The surface this nanobody covered was a largely helical, largely nonpolar face of a DUF3717 domain-containing protein from Comamonadaceae, bordered by loops. All structures and binding outcomes here were predicted, with no affinity measurements behind them.

Target: MSQLHFAQLNAALSRCMAEHPPEGQEHRLHADANLMGGLWARMVVERLDTVDLVDVDVRVQQAIELWSPAT

Starting binder: EVQLVESGGGLVQPGGSLRLSCAASGRTSGTDNMGWFRQAPGKGRELVASIFMDTGITYYPDSVEGRFTISRDNAKRMVYLQMNSLRAEDTAVYYCAAVPIPSSRRFEVYWGQGTQVTVSS

This is the structural model for those sequences.
Amino acid sequence: MSQLHFAQLNAALSRCMAEHPPEGQEHRLHADANLMGGLWARMVVERLDTVDLVDVDVRVQQAIELWSPAT
Amino acid sequence: EVQLVESGGGLVQPGGSLRLSCAASGRTSGTDNMGWFRQAPGKGRELVASIFMDTGITYYPDSVEGRFTISRDNAKRMVYLQMNSLRAEDTAVYYCAAVPIPSSRRFEVYWGQGTQVTVSS
């Protein structure tokens, strides 16, 4: 709970985008996908396998919680 | 191991278009996420587009403003970045990246050598 792994973020982002694909009337992504995508990009650039949750914007944390796969 | 080679960079006028290509070679699983990043002089590297290989879904940060399009040709093992309405602020070295889905014990990112895009001022 104190650290977020890249695999957890990637899974949550992928699940959100699968449920809310960019097709249809909107060519933009769901707001949660945009939030998680920002952290995803940062972790890739900095080669971070993990980040401390205290360093993650609370809105991003909430999105990850909502879209994380069950147990 | 994956080897990535970017091409298509060059000098272009403001308002112009450019298409970058990224050729992937070596061992590829088809499960990598791929993306384009850029780094302007004196600045950090930033994402401009990514594509999720298993779903084909693309991601663009809000700052791209719909001017860039990532695409993929599976048969040729190529990833492309179409850049339209280019501005001086798009001047940067553009890097192709492959991000394996982390199913192994080690998270790694593979980067190409980069291709320079210069929008004349």

Numbering runs sequentially along each chain, without an antibody scheme. At the start, the binder's CDR2 lay over target Leu13, Met17 and their neighbors, its framework residues Phe37 and Leu47 covered target Trp40, Ala41, Val44 and Val45, and CDR3 reached target Phe6 and the loop from Arg47 to Asp49. In CDR1, Asn33 hydrogen-bonded to target Asn10. Each trial made one or two swaps in the template, the best design up to that point.

Introduced into the starting binder, Y59H/V109D produced a large loss in predicted binding. Tyr59 in CDR2 had rested against target Met17, Leu29 and Gly37, and Val109 in CDR3 against target Val44. The variant could not be placed reliably on the target. Both swaps brought polar groups to nonpolar contacts, and burying aspartate's charge is usually costly, but either could have been responsible.

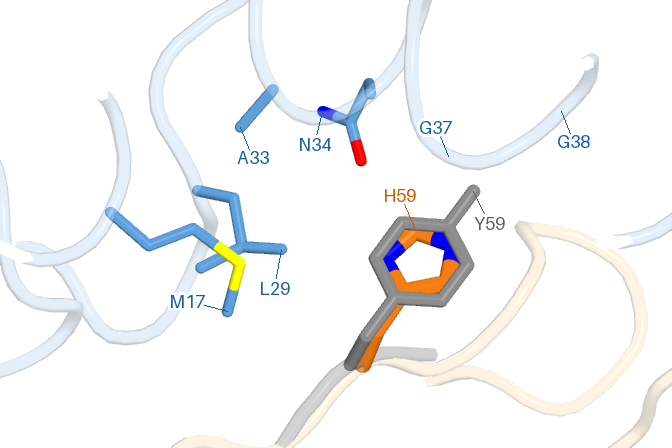
Y59H, overlaid on the template's pose near target Met17, Leu29 and Gly37, with the old side chain gray, the new one orange and target residues blue. Dashes in these pictures mark polar contacts in a single prediction; a bond that most other predictions lack is treated as absent in the text.

Carrying F107M, the binder was predicted to be stronger than the template. Phe107 in CDR3 had touched target Phe6, Arg47, Leu48 and Asp49. Methionine kept Phe6 and Arg47, traded Leu48 for Val44, and formed a backbone hydrogen bond to Asp49. Its flexible chain may have let the loop settle better than a rigid ring allowed. This variant became the template.

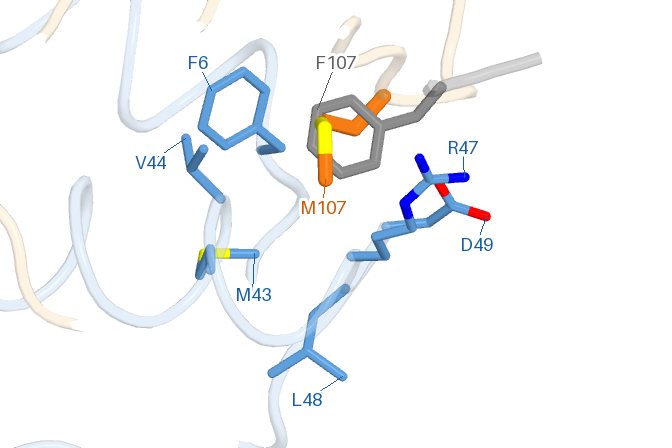
F107M among target Phe6, Val44, Arg47 and Asp49.

In the second CDR3 single swap, V109F, the variant was computed to engage the target far less strongly than the template did. Val109 had fitted against target Val44 and Arg47, whereas phenylalanine left no dependable binding arrangement. Since this swap was made alone and kept the position nonpolar, the likely problem was a ring too bulky for the space.

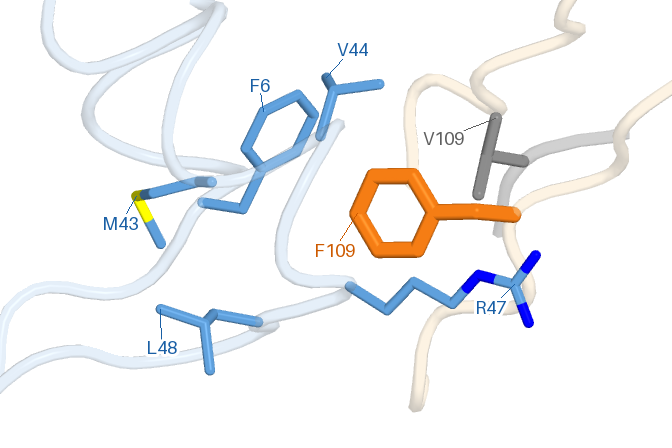
V109F beside target Val44 and Arg47.

With V99M/V109W, the binder fell far short of the template in modelled binding. Val99 in CDR3 had nestled against target Phe6, Trp40 and Val44, the last of which it shared with Val109. No trustworthy complex emerged with both valines enlarged. Tryptophan plausibly repeated the crowding suspected for phenylalanine, leaving methionine's own effect unknown.

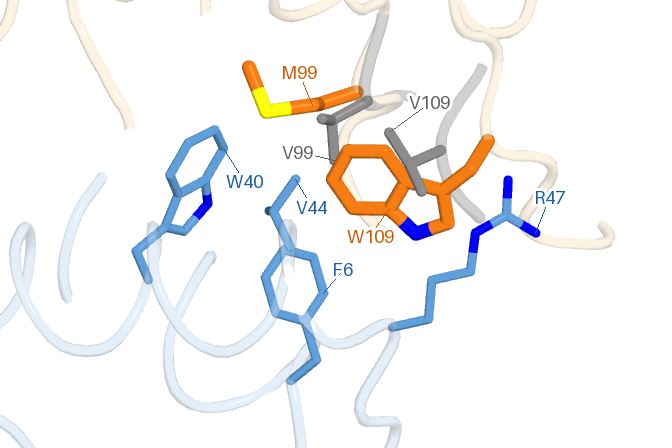
V99M/V109W, overlaid on the template's pose near target Phe6, Trp40, Val44 and Arg47.

For I57V/V99E, the prediction was much worse binding. Ile57 in CDR2 had contacted target Met17 and Pro22, and valine offered them a shorter side chain. Glutamate put a charge where Val99 had met the target's nonpolar Phe6, Trp40 and Val44. That seemed the harsher change, but the variant's position on the target was too uncertain to trace either effect.

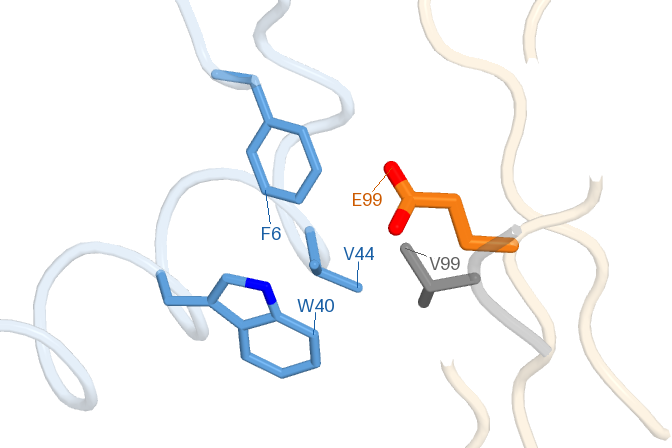
V99E near target Phe6, Trp40 and Val44.

The swaps I57W/Y59H produced a loss in expected binding. Trp57 kept isoleucine's contacts with target Met17 and Pro22 and extended to Leu29. His59 gave up tyrosine's packing against target Leu29 and Gly37 for a hydrogen bond to Asn34. The new polar contact may have been poor compensation for the lost cover, although the bulky tryptophan could also have contributed.

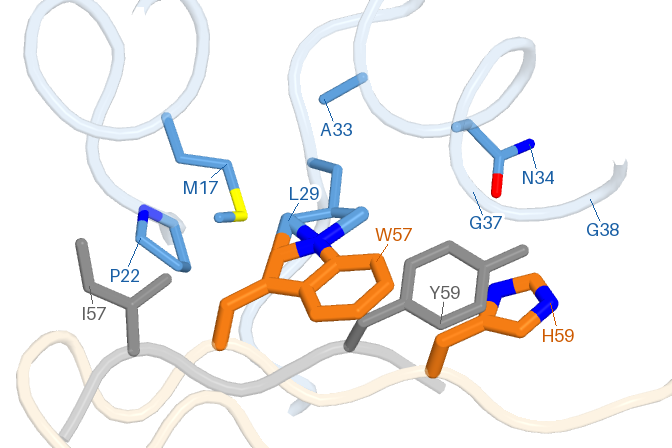
I57W/Y59H with target Met17, Pro22, Leu29, Asn34 and Gly37.

Carrying I57V/V99L, the binder was probably far weaker than the template. Both swaps were conservative, shortening the side chain at target Met17 and Pro22 and lengthening the one at Phe6, Trp40 and Val44, yet no credible complex resulted. Preserving nonpolar character was evidently not enough. Because I57V had also accompanied V99E, it remained a possible cause of both losses.

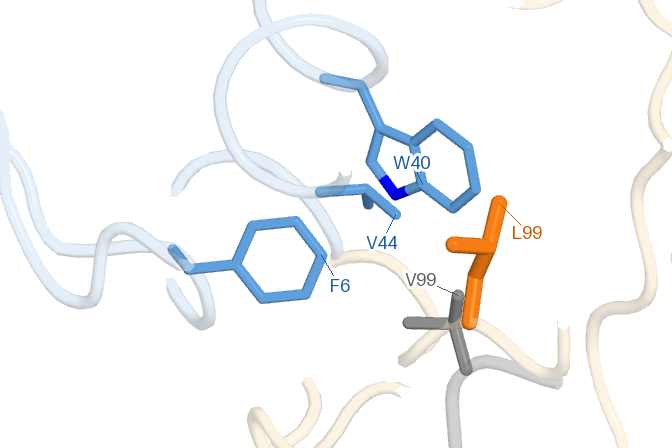
V99L, overlaid on the template's pose near target Phe6, Trp40 and Val44.

The T58A/P100R variant engaged the target more strongly than the template did, by prediction. Position 58 in CDR2 only grazed target Met17 and Pro22 before and after, and position 100 in CDR3 made no lasting contact. Nearby, however, binder Ile101 took over from Pro102 against target Phe6 and Ala7, while target Trp40 gained binder Ser50 and lost Val99. Removing a proline may have let CDR3 rearrange, though neither swap was tested alone. Both were carried forward.

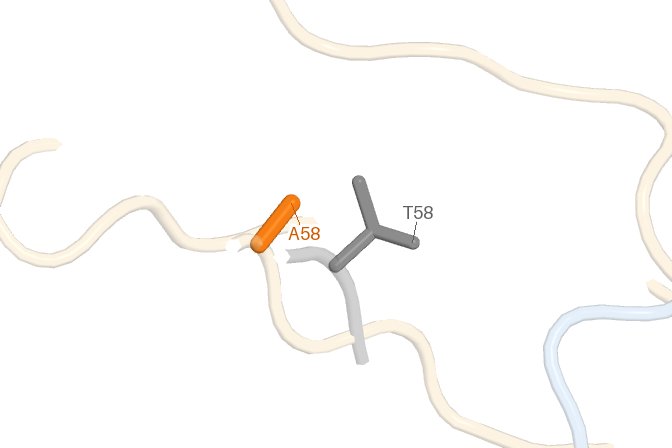
T58A, with no target residue close enough to be drawn.

With T31I/M34V, the binder roughly matched the template in computed binding. Neither CDR1 position held a persistent contact with the target before or after, which was consistent with the lack of effect. The swaps were not kept.

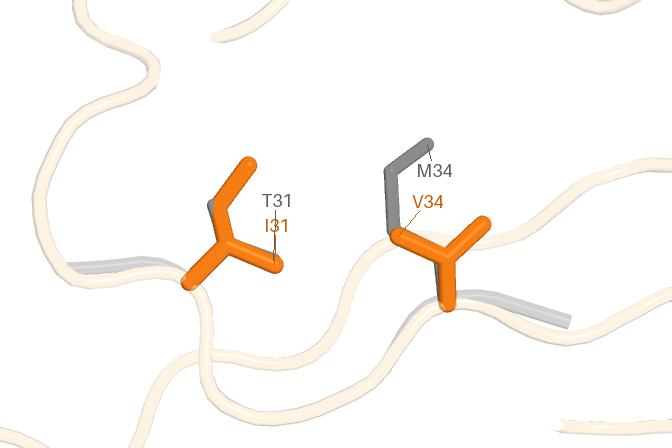
T31I/M34V, with no target residue close enough to be drawn.

For A58P/R106K, the prediction was better binding. Like alanine, Pro58 merely brushed target Met17 and Pro22. In CDR3, Arg106 had leaned on target Asp49, which lysine scarcely reached, and binder Ser50 lost its contact with target Trp40. These contacts did not explain the gain, although proline might have stiffened CDR2 in a useful shape. This variant became the template.

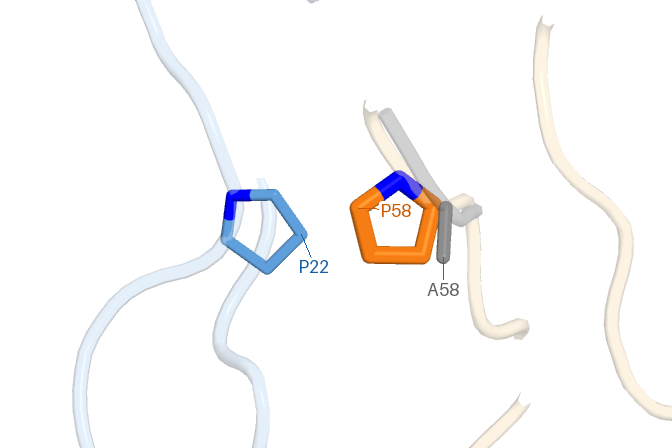
A58P near target Pro22.

Introduced into that template, P58A/M107Y produced a large loss in modelled binding. Ala58 stayed at the fringe of the interface. Tyr107 kept target Phe6, lay against Leu48 and Asp49, and hydrogen-bonded to the backbones of Met43 and Leu48, but lost methionine's Arg47 contact and the backbone bond to Asp49. Phenylalanine had lacked that bond too, suggesting that a ring here held the loop less favorably. Removing the proline may have added to the loss.

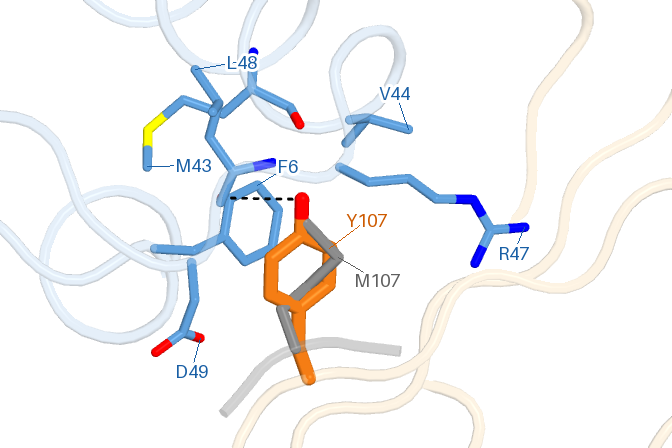
M107Y among target Phe6, Met43, Arg47, Leu48 and Asp49.

Carrying N33D/M107R, the binder was expected to be about as strong as the template, which stayed in place. Asp33 sat against target Trp40 as asparagine had. Arg107 hydrogen-bonded to the backbones of target Met43 and Leu48, like tyrosine, but preserved the backbone bond to Asp49 along with the Phe6 contact. This supported the idea that a flexible chain suited position 107, unless the two swaps had offsetting effects.

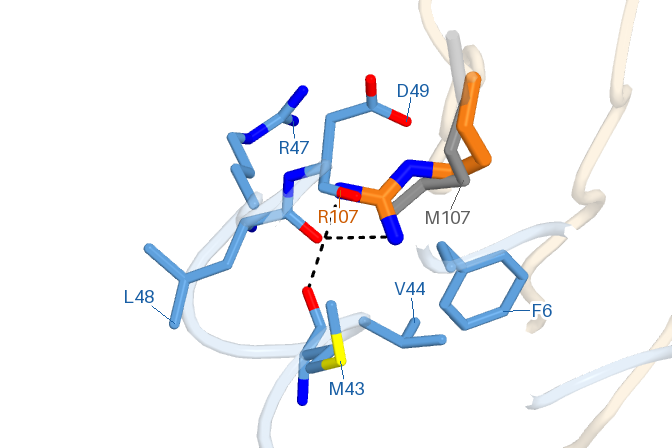
M107R among target Phe6, Met43, Leu48 and Asp49.

The I101W/V109I variant was predicted to engage the target far less strongly than the template did. Trp101 met the same target residues as isoleucine: Phe6, Ala7 and Asn10. Ile109 still touched target Val44 and Arg47 but lost valine's backbone hydrogen bond to Arg47. Binder Arg45, Met107 and Trp111 also lost contacts with target Val45, Arg47 and Val44, respectively. Added bulk at either position may have pried this edge of the interface open.

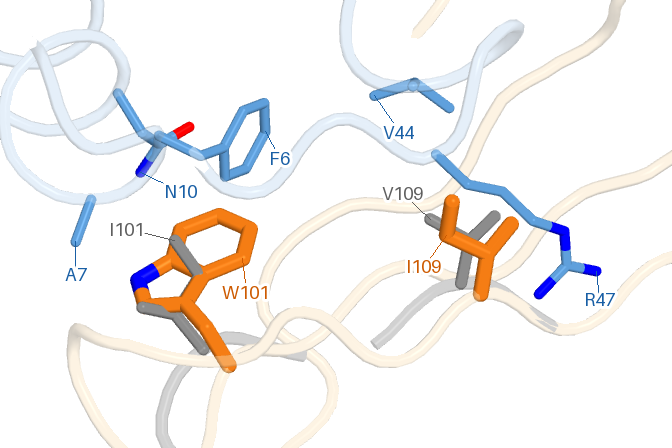
I101W/V109I with target Phe6, Ala7, Asn10, Val44 and Arg47.

With F52G/I101L, the binder underperformed the template in computed binding. Phe52 in CDR2 had covered target Leu13, Ser14 and Met17, and glycine, having no side chain, gave up those contacts. Leu101 retained target Phe6 and Asn10 but missed Ala7. Binder Asp32 gained a hydrogen bond to target Asn10, which apparently could not make up for the packing lost at the two sites.

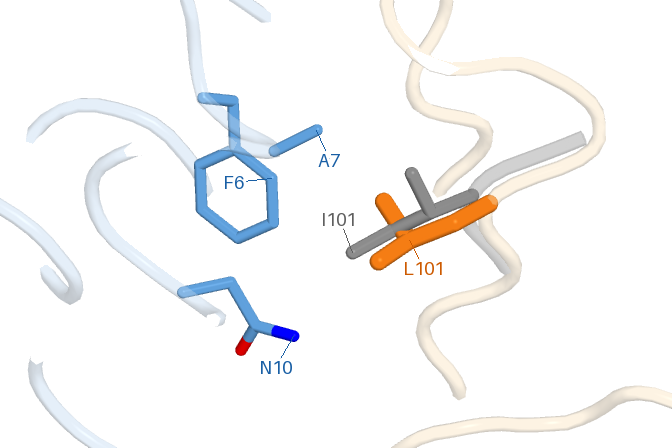
I101L near target Phe6, Ala7 and Asn10.

For Y59K/V99Y, the outlook was much worse binding, with no reliable complex predicted. Tyr59 had spanned target Leu13, Met17, Leu29 and Gly37, a nonpolar patch that seemed ill suited to lysine's charge. Tyrosine at 99 brought a large ring to the spot where valine had met target Phe6 and Val44. Either mismatch could have disrupted the fit.

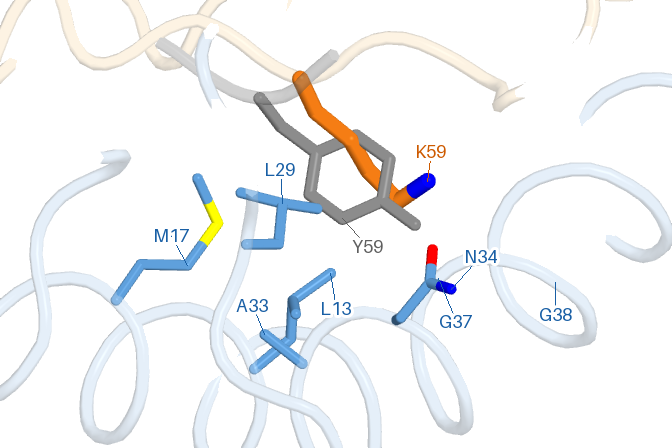
Y59K near target Leu13, Met17, Leu29 and Gly37.

The swaps F52Q/I57H produced a large loss in expected binding. Gln52 only skimmed target Ser14, abandoning Leu13 and Met17, while His57 kept Ala18 but also let go of Met17. Binder Tyr59 lost target Leu13 as well. Together, the more polar side chains seemed to strip away much of CDR2's hydrophobic grip on this helix.

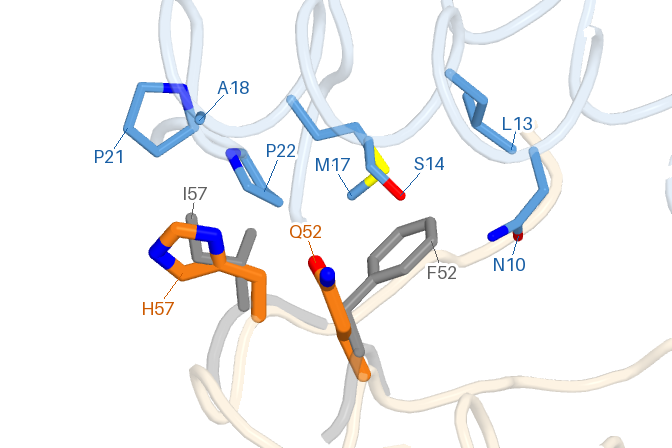
F52Q/I57H along target Leu13, Ser14, Met17 and Ala18.

Carrying N33R/S50K, the binder was probably much weaker than the template. Arg33 stayed against target Trp40 and added a hydrogen bond to Ser14, and Lys50 in CDR2 pressed on Trp40, which serine had hardly reached. Meanwhile, binder Leu47, Phe52 and Ile57 lost target Trp40, Leu13 and Ala18, respectively. The long, charged side chains may have made their own contacts by displacing established nonpolar ones.

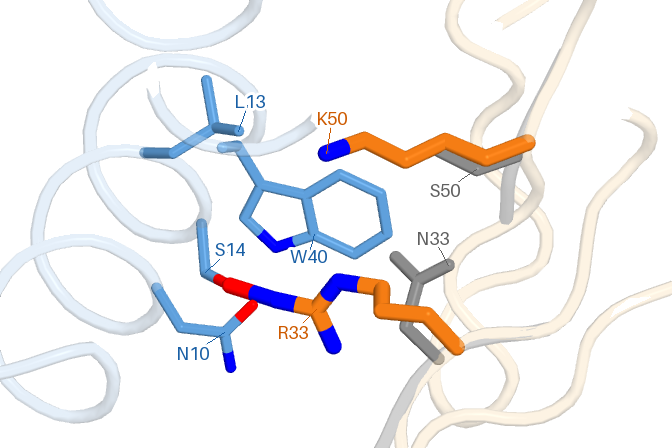
N33R/S50K near target Ser14 and Trp40.

The best design overall carried T58P/P100R/R106K/F107M relative to the start, and was predicted to bind far better, with a confidently modelled interface.

Final binder: EVQLVESGGGLVQPGGSLRLSCAASGRTSGTDNMGWFRQAPGKGRELVASIFMDTGIPYYPDSVEGRFTISRDNAKRMVYLQMNSLRAEDTAVYYCAAVRIPSSRKMEVYWGQGTQVTVSS

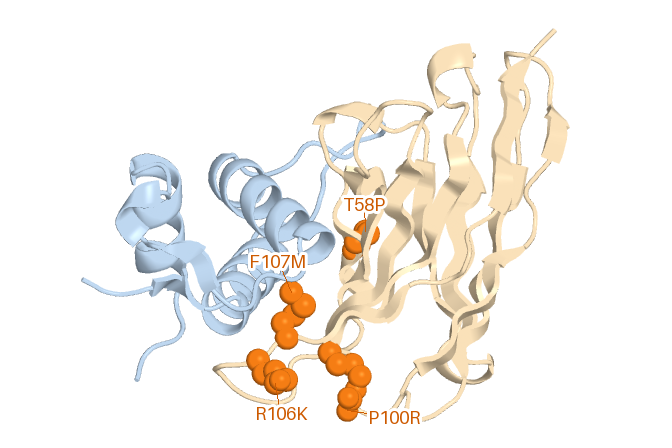
The whole final complex, with the target pale blue, the binder pale orange and side chains that differ from the start as orange spheres.

Taken together, the predictions favored close nonpolar cover of this target. Over its Leu13, Met17 and neighbors, that meant the binder's aromatic Phe52 and Tyr59 with aliphatic Ile57. The target's Trp40, Val44 and Val45 were met by framework residues Phe37, Leu47 and Trp111, which were never varied, and its Phe6 and Ala7 by Ile101. Compact valines were preferred at binder positions 99 and 109, against target Val44, though only 109 was tested alone. At 107, the preference was for a flexible side chain such as methionine, with a backbone hydrogen bond to target Asp49. Pro58, Arg100 and Lys106 arrived in favorable pairs despite little direct contact.

The predictions argued against extra bulk at 99, 101 and 109, rings at 107, polar or charged replacements on the nonpolar patches, and long cationic side chains together at 33 and 50. New hydrogen bonds generally brought no predicted benefit when established packing was lost.